Substitutions in a minibinder against RecO

The target is the DNA repair protein RecO from Methylacidiphilum.

Target sequence: MKKESNHILSTTGIAFRKYPYSESSSILYWISSLGCIKTLAKGARKTGKSSFAPIDLFYECELTFYVPKISDLYLLKEYQIIDPMLGLRKDWATFLCSTYFIELVVQTAEERTPIPECYTLLQKALAFIQKKPVSLKVIDRYEERLLSIHGLEGGKIEQLMGQASGGGKKLWETRKRLVDSLGL

Starting binder sequence: MSEKIDEKKVEEILKMGESLSDGTEIPSERPNRMLRKKGDKPYLALHDSETGNAVDIDLKDKESVIKKLKEFSKNPKEVVEDLIKAYEKKKQ

Backbone model:
């Protein structure tokens, strides 16, 4: 059987990390129903004067990209912004909550994790906190649903976090900062 | 030479922090940078898009703020300028 070349895929994703790569390029990390996708976005850093905003954190986009056979760095071919999720920027607690919700999915996903269900949960949660205040109840409910998706129904979020790198210390610190930001 | 933090602008941020009332949040145009006050303690709330990490920088004194800004951000000058602009816009 002969070796295949690059192929093109499309999916919806939410940007959660952004790195400068060169003078005009960035690497963007996306969470999607396909899992985490790392893309090189040529021209995403153009010019020092920003008349047009490049892709920013938490934008939900439809993505089309080349999947190289040998590399896990995909080449972003096209994107279309579906939702810039501007409501996630209304206050610090909401911004931190969105980072926590995304990082919790990203850092606890494993081979058997039902990623499409995690992505759907994340989409709904981010839509909710754009319109409603973040509270401990909102955080707890998201965690309960994520635990259920992982087969840990009735468990504690620390159990899921323990499967992440470093025993989940970074995730717990993120959660603590979020809860502290609520002004309780 | 021109990328260094303007120390006078950091002193201005300290004065802005002293003038804030409890519970104030002043976001910059970049949502990952805010001037906040919790109780009687003003601070900068920052997030790094490369690492996903966040930090609270207490507005205690000029030297500590400059040190922590340089440790956390690759562009501390931009952070300072954004926050001053945000404060001035809110005063209007």
């Amino acid at each position: 059987m002969k070796k295949e070349s690059n192929h093109i895929l499309s999916t919806t994703g939410i940007a959660f990390r952004k790195y400068p790569y060169s003078e005009s390029s960035s690497i963007l990390y996306w969470i999607s129903s396909l899992g985490c996708i790392k893309t090189l976005a040529k021209g995403a850093r153009k010019t020092g004067k920003s008349s047009f905003a490049p892709i920013d954190l938490f934008y939900e986009c439809e993505l089309t990209f080349y999947v190289p056979k040998i590399s896990d760095l995909y080449l972003l071919k096209e994107y279309q912004i579906i939702d810039p999720m501007l409501g996630l920027r209304k206050d610090w607690a909401t911004f931190l909550c969105s980072t926590y919700f995304i990082e919790l999915v990203v850092q606890t996903a494993e081979e058997r994790t039902p990623i499409p269900e995690c992505y759907t949960l994340l989409q709904k949660a981010l839509a909710f906190i754009q319109k409603k205040p973040v509270s401990l109840k909102v955080i707890d409910r998201y965690e309960e649903r994520l635990l259920s998706i992982h087969g840990l129904e009735g468990g504690k979020i620390e159990q899921l976090m323990g499967q992440a790198s470093g025993g989940g210390k970074k995730l717990w610190e993120t959660r603590k900062r979020l809860v502290d930001s609520l002004g309780l | 030479m021109s990328e260094k933090i303007d120390e006078k602008k950091v002193e201005e941020i300290l004065k802005m922090g002293e003038s804030l009332s409890d519970g104030t949040e002043i976001p910059s145009e970049r949502p990952n940078r805010m001037l906040r006050k919790k109780g009687d303690k003003p601070y900068l709330a920052l997030h790094d898009s490369e690492t996903g990490n966040a930090v609270d920088i207490d507005l205690k004194d000029k030297e500590s703020v400059i040190k922590k800004l340089k440790e956390f951000s690759k562009n501390p000058k931009e952070v300072v300028e954004d926050l001053i602009k945000a404060y001035e816009k809110k005063k209007q």

All structures and changes in binding described here came from computational prediction, and none were measured experimentally.

The first design made the substitution N32G in a binder loop, where the asparagine had rested against the target's F95. Predicted affinity increased greatly, and this became the current lead. G32 only grazed target W92 and F95, while binder A54 gained contact with target R177. Removing the side chain may have let the loop and nearby strands settle more comfortably.

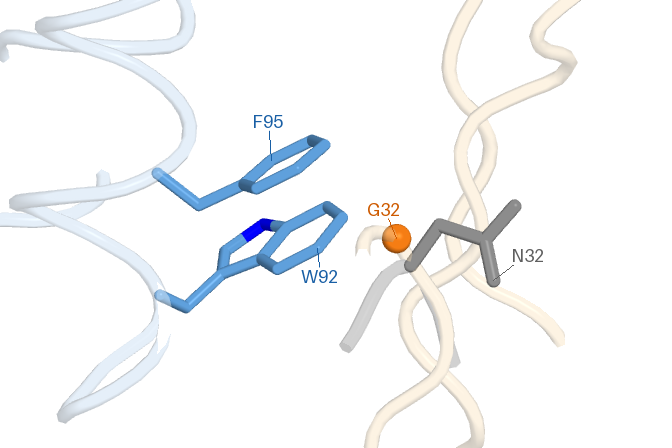
N32G beside target W92 and F95, with the old side chain in gray, the new residue in orange and target residues in blue. These views use one predicted model apiece and draw its polar contacts as dashes; the description keeps to bonds found in a majority of the models.

The next design combined E25D, L46V and D56F, all in binder strands. E25 had lain against target D91, despite their like charges, and hydrogen bonded to the backbone of target W92. L46 had brushed W92, and D56 had formed a salt bridge with target R177. This was a much poorer predicted binder, with no reliable bound arrangement. The shorter aspartate might have failed to reach W92, but no single substitution could be blamed.

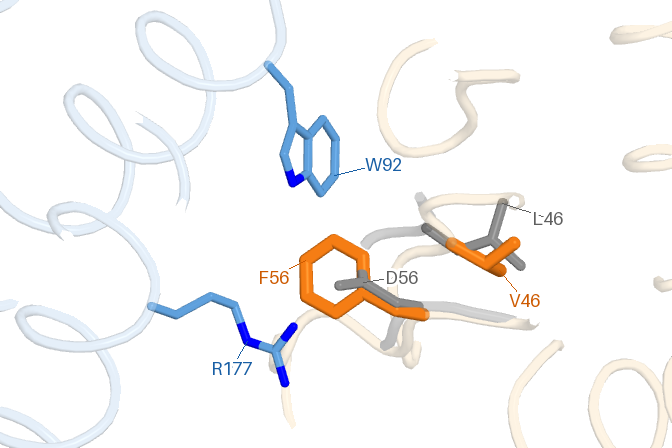
D56F and L46V laid onto the earlier design's pose, with target W92 and R177.

E25K reversed the charge of the glutamate that sat beside target D91 and bonded to the W92 backbone. It was predicted to be strongly deleterious, and the binder could not be placed with confidence. Lysine might seem a natural partner for D91, but it cannot accept a hydrogen bond from a backbone NH, which probably mattered more.

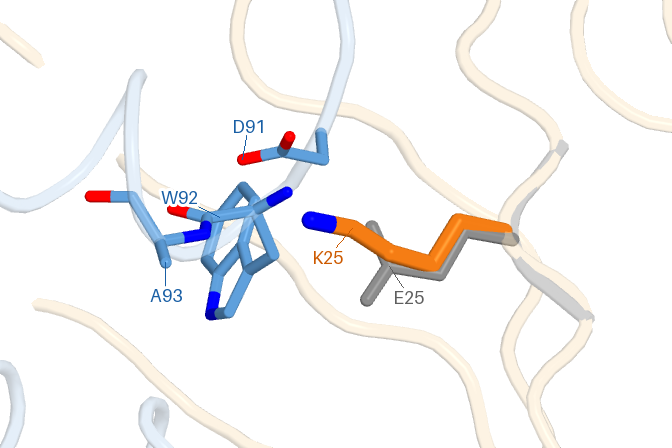
E25K superimposed on the earlier design's pose, near target D91, W92 and A93.

E50F replaced a loop glutamate that had touched target Y19 and P20. Predicted affinity decreased. The phenylalanine kept only Y19, and binder S49 lost its backbone hydrogen bond with target K18, although binder R30 gained a salt bridge to target D56. The ring may have disturbed the loop without covering enough new surface to compensate.

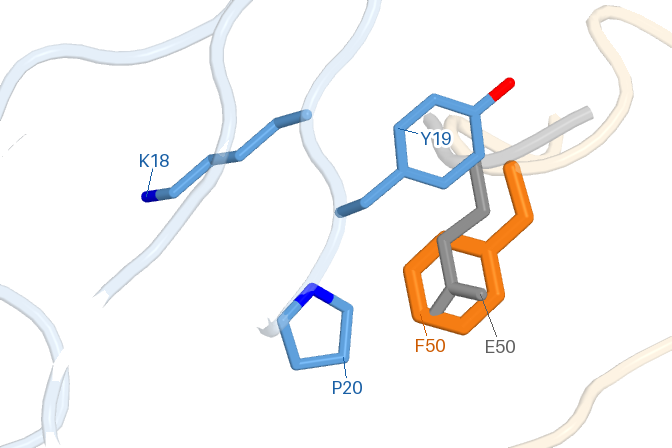
E50F with target K18, Y19 and P20.

In the binder's second strand, R36K exchanged an arginine lying against target W92 for another positive residue. This was predicted to weaken binding. Lysine hardly reached the tryptophan, suggesting that arginine's broad, flat guanidinium group suited the ring in a way that charge alone did not.

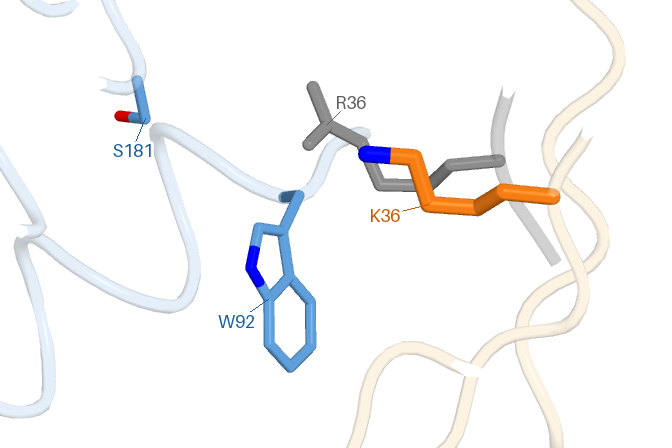
R36K near target W92 and S181.

P31A, L46V and H47F came together. The loop proline had contacted target D56, L57, R89 and F95, while in the third strand L46 had skimmed W92 and H47 had leaned on F95. The combination was predicted to be beneficial, and all three substitutions were carried forward.

A31 kept F95 and made a backbone hydrogen bond to target D56, V46 still skimmed W92, and F47 spanned target L57, F95 and T99. The binder lost its S49 bond to K18, its E50 contact with P20 and its D56 salt bridge to R177. Fuller hydrophobic packing and the new backbone bond plausibly outweighed these losses, though their contributions were not separated.

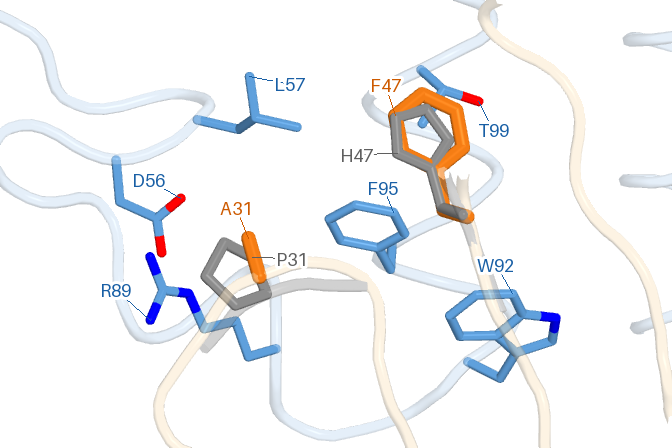
P31A and H47F among target D56, L57, R89, W92, F95 and T99.

V46L then restored leucine where valine had made marginal contact with target W92. Predicted affinity increased, giving a new current lead. Leucine's own contact was just as slight, but binder A31 now reached target L57 and binder E50 regained target P20, so the effect was probably indirect. The previous design had apparently improved in spite of L46V.

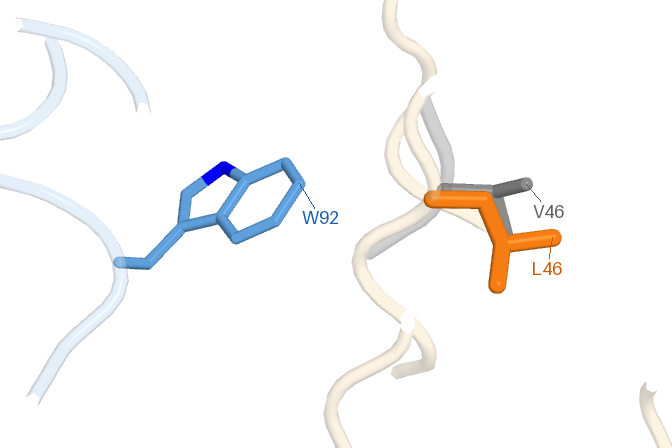
V46L beside target W92.

Another design combined E12A, P27S and L46V. E12, in the first helix, had no consistent target contact, P27 in the first strand had rested on target R89, and L46 had grazed W92. The set was predicted to be neutral and was not kept. S27 scarcely met R89, while binder M34 gained contact with it. That may have offset losses, including the E50 contact with target P20, and a neutral total need not mean that each substitution was harmless.

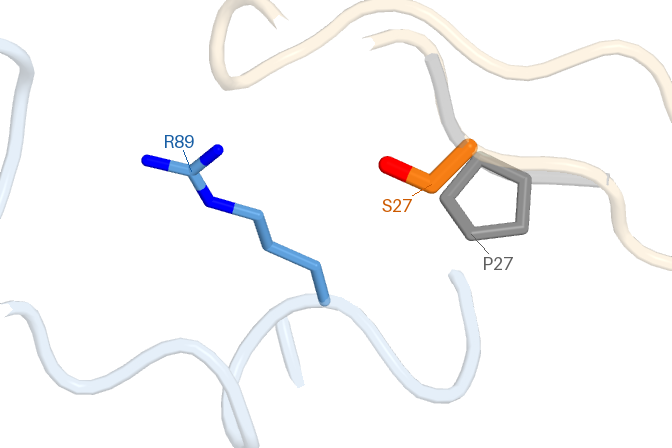
P27S next to target R89.

K38Y changed a second-strand lysine that had only fringe contact with target D180 and G183. Predicted affinity fell sharply, and no dependable complex emerged. The bulky ring may not have fitted, but the lysine's sparse contacts did not explain so large an effect.

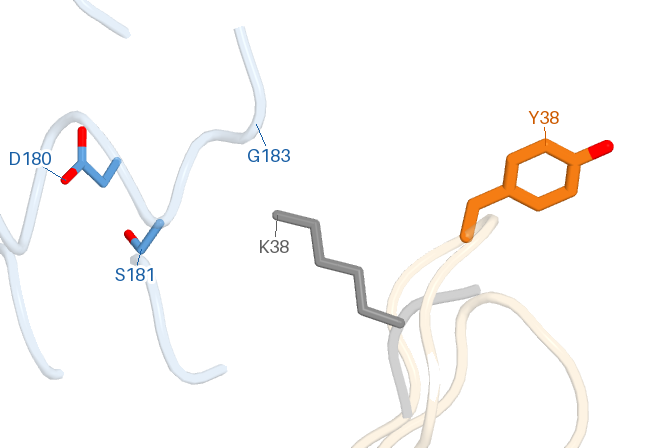
K38Y overlaid on the earlier design's pose, with target D180, S181 and G183.

S49Q, E50Q and T51E altered one binder loop. In the current lead, these positions made backbone hydrogen bonds to target K18, Y19 and K170, respectively. S49 also touched L57, and E50 lay against Y19 and P20. The result was a far poorer predicted binder whose placement was uncertain. Backbone bonds depend on loop shape, which any of the new side chains could have upset.

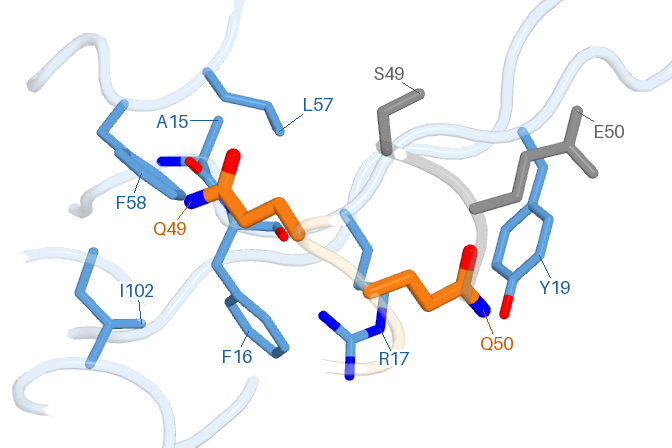
S49Q and E50Q laid onto the earlier design's pose, near target residues including R17, Y19 and L57.

R36I put a branched hydrophobic residue in place of the arginine covering target W92. It was predicted to weaken binding greatly. Isoleucine made no lasting target contact and the binder shifted, with E25 leaving target D91 and W92 for a salt bridge to R89, and binder E29 pairing with target R45. Together with R36K, this suggested that both the reach and the flat tip of arginine helped hold the binder at W92.

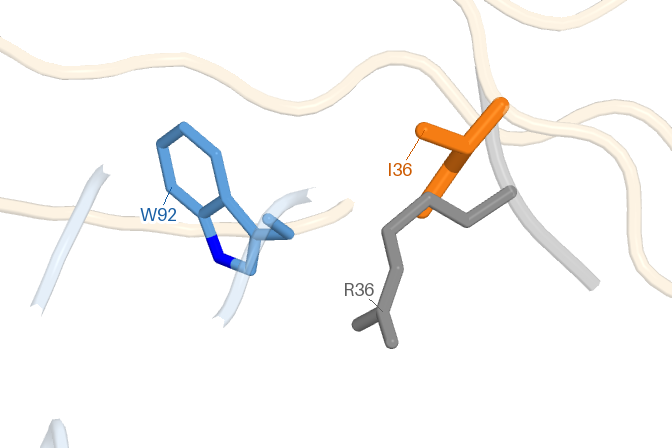
R36I beside target W92.

N53L, in the fourth strand, replaced an asparagine that had lightly touched target K170. Predicted affinity decreased. Leucine brushed target R177 instead, and binder E50 lost contact with target P20. A hydrophobic side chain probably had little to gain along this charged edge.

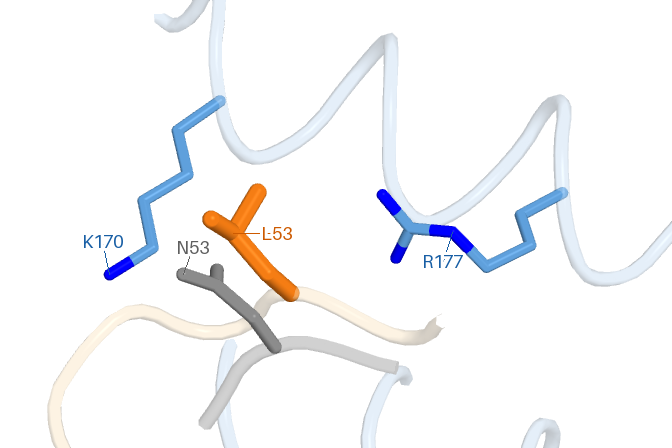
N53L with target K170 and R177.

E25A trimmed away the side chain that met target D91 and the W92 backbone. The substitution was predicted to be highly deleterious. Alanine had no stable contact, and binder E50 also lost its hydrogen bond to target Y19 and its contact with P20. Removing this anchor seemed to loosen other parts of the interface.

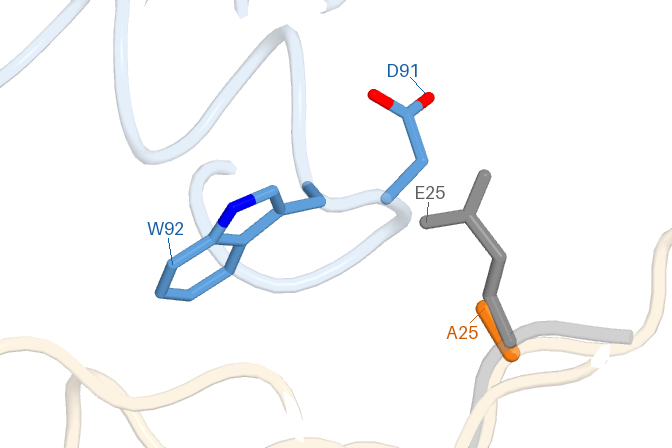
E25A near target D91 and W92.

E25L placed a larger uncharged residue at the same contact with target D91 and W92. Predicted affinity dropped steeply. Leucine lay against target K90 and D91, and binder S28 and M34 picked up R89, but the hydrogen bonds to target W92 and Y19 were gone. Added packing apparently could not replace the carboxylate.

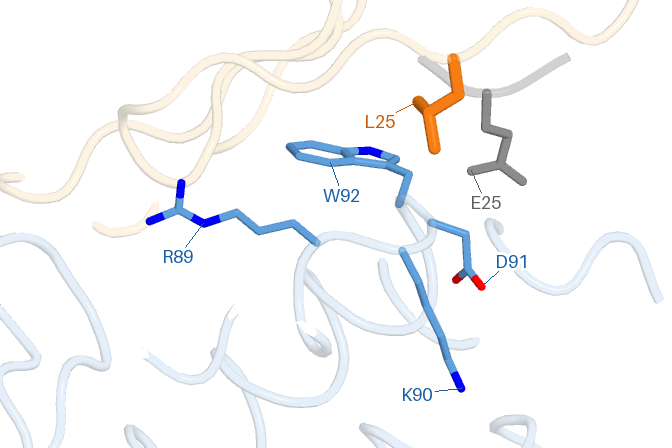
E25L with target R89, K90, D91 and W92.

F47L swapped the ring spanning target L57, F95 and T99 for a smaller hydrophobic side chain. Predicted affinity was essentially unchanged, and the current lead kept F47. Leucine retained only F95, but binder T51 gained a backbone hydrogen bond to target R17, and target R177 gained a hydrogen bond with the binder's A54 backbone and a salt bridge with its D56. These may have balanced the reduced packing.

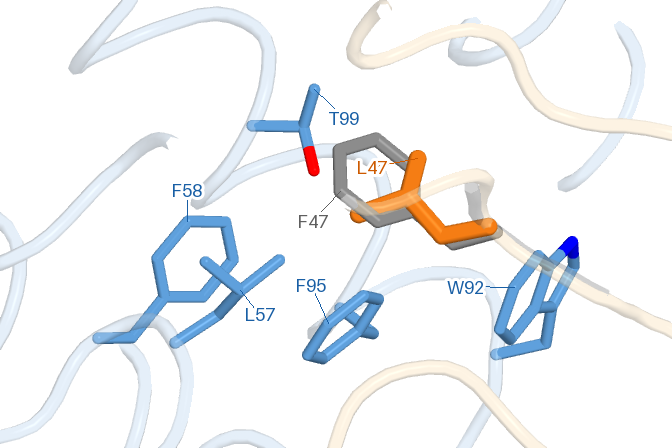
F47L among target L57, F58, W92, F95 and T99.

F47Q introduced a polar amide where the ring had met target L57, F95 and T99. This made a poorer predicted binder. Glutamine contacted F95 and T99 and even hydrogen bonded to T99, but lost L57. Since leucine had also lost L57 without a net penalty, the likelier cost was burying a polar group in a largely hydrophobic patch.

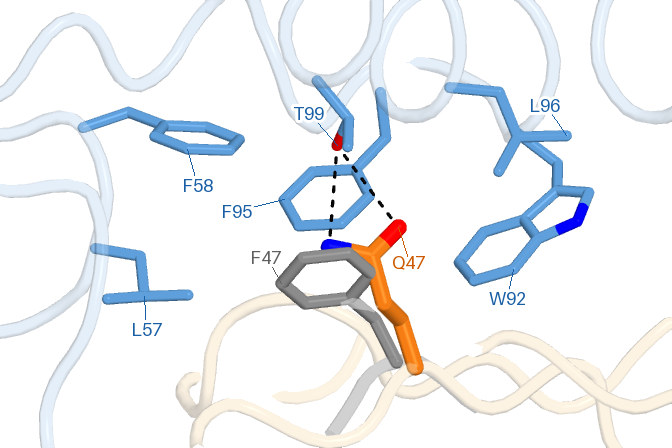
F47Q with target L57, F58, W92, F95, L96 and T99.

E25I put a beta-branched residue, a type common in strands, in place of the glutamate contacting target D91 and W92. It was predicted to weaken binding severely. Isoleucine still touched D91 but made no bond to W92, and binder M34 took over from P27 against target R89. Like lysine, alanine and leucine, it lacked a side-chain acceptor, which was the simplest shared explanation.

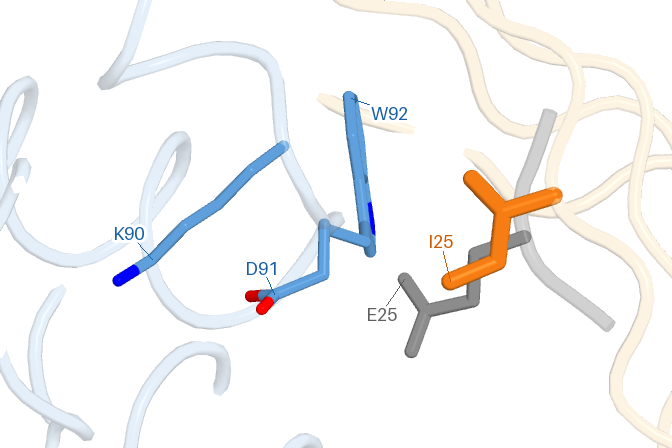
E25I near target K90, D91 and W92.

E50W replaced the loop glutamate that had lain against target Y19 and P20 and made a backbone hydrogen bond to Y19. It was predicted to strengthen binding and became the current lead. Tryptophan spread across target R17, Y19 and Y29, while binder S49 and G52 gained backbone hydrogen bonds to target R17 and R177, respectively. The larger indole probably reached surface that phenylalanine could not, although E50F had been tested in an earlier lead.

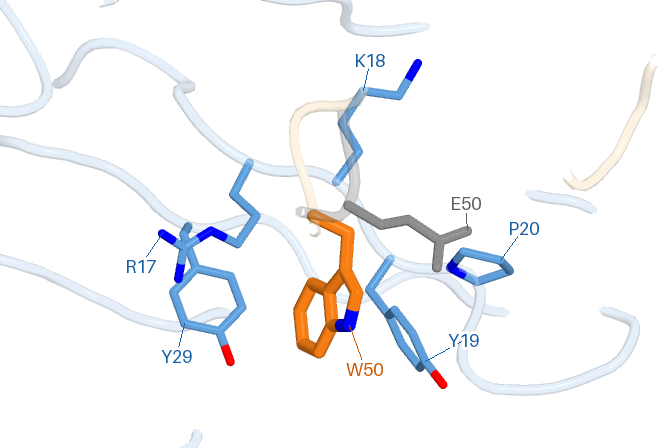
E50W with target R17, K18, Y19, P20 and Y29.

The best design overall carried P31A, N32G, H47F and E50W, and was a far better predicted binder than the starting sequence.

Final binder sequence: MSEKIDEKKVEEILKMGESLSDGTEIPSERAGRMLRKKGDKPYLALFDSWTGNAVDIDLKDKESVIKKLKEFSKNPKEVVEDLIKAYEKKKQ

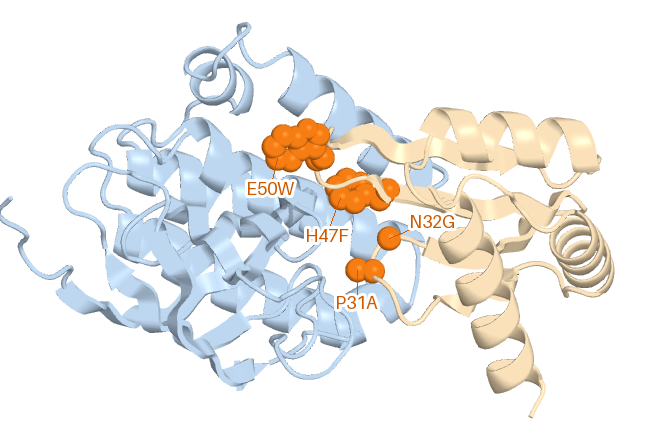
The final complex, with the target in pale blue, the binder in pale orange and side chains that differ from the start as orange spheres.

Against this target, the predictions favored a binder anchored around target W92, with binder E25 accepting a hydrogen bond from its backbone and binder M34, R36 and A45 packed against it. They favored a hydrophobic residue, phenylalanine or leucine, at binder position 47 facing target F95, with glycine at 32 and leucine at 46. Alanine at 31 was compatible with this, though never tested alone. At position 50, tryptophan suited the target's R17, Y19 and Y29, while the neighboring binder S49, T51 and G52 supplied backbone hydrogen bonds.

The predictions disfavored replacing binder E25, even to relieve its like-charge pairing with target D91, and exchanging R36 for lysine or isoleucine. They also argued against glutamine at 47, tyrosine at 38, leucine at 53, phenylalanine at 50 and the combination of S49Q, E50Q and T51E.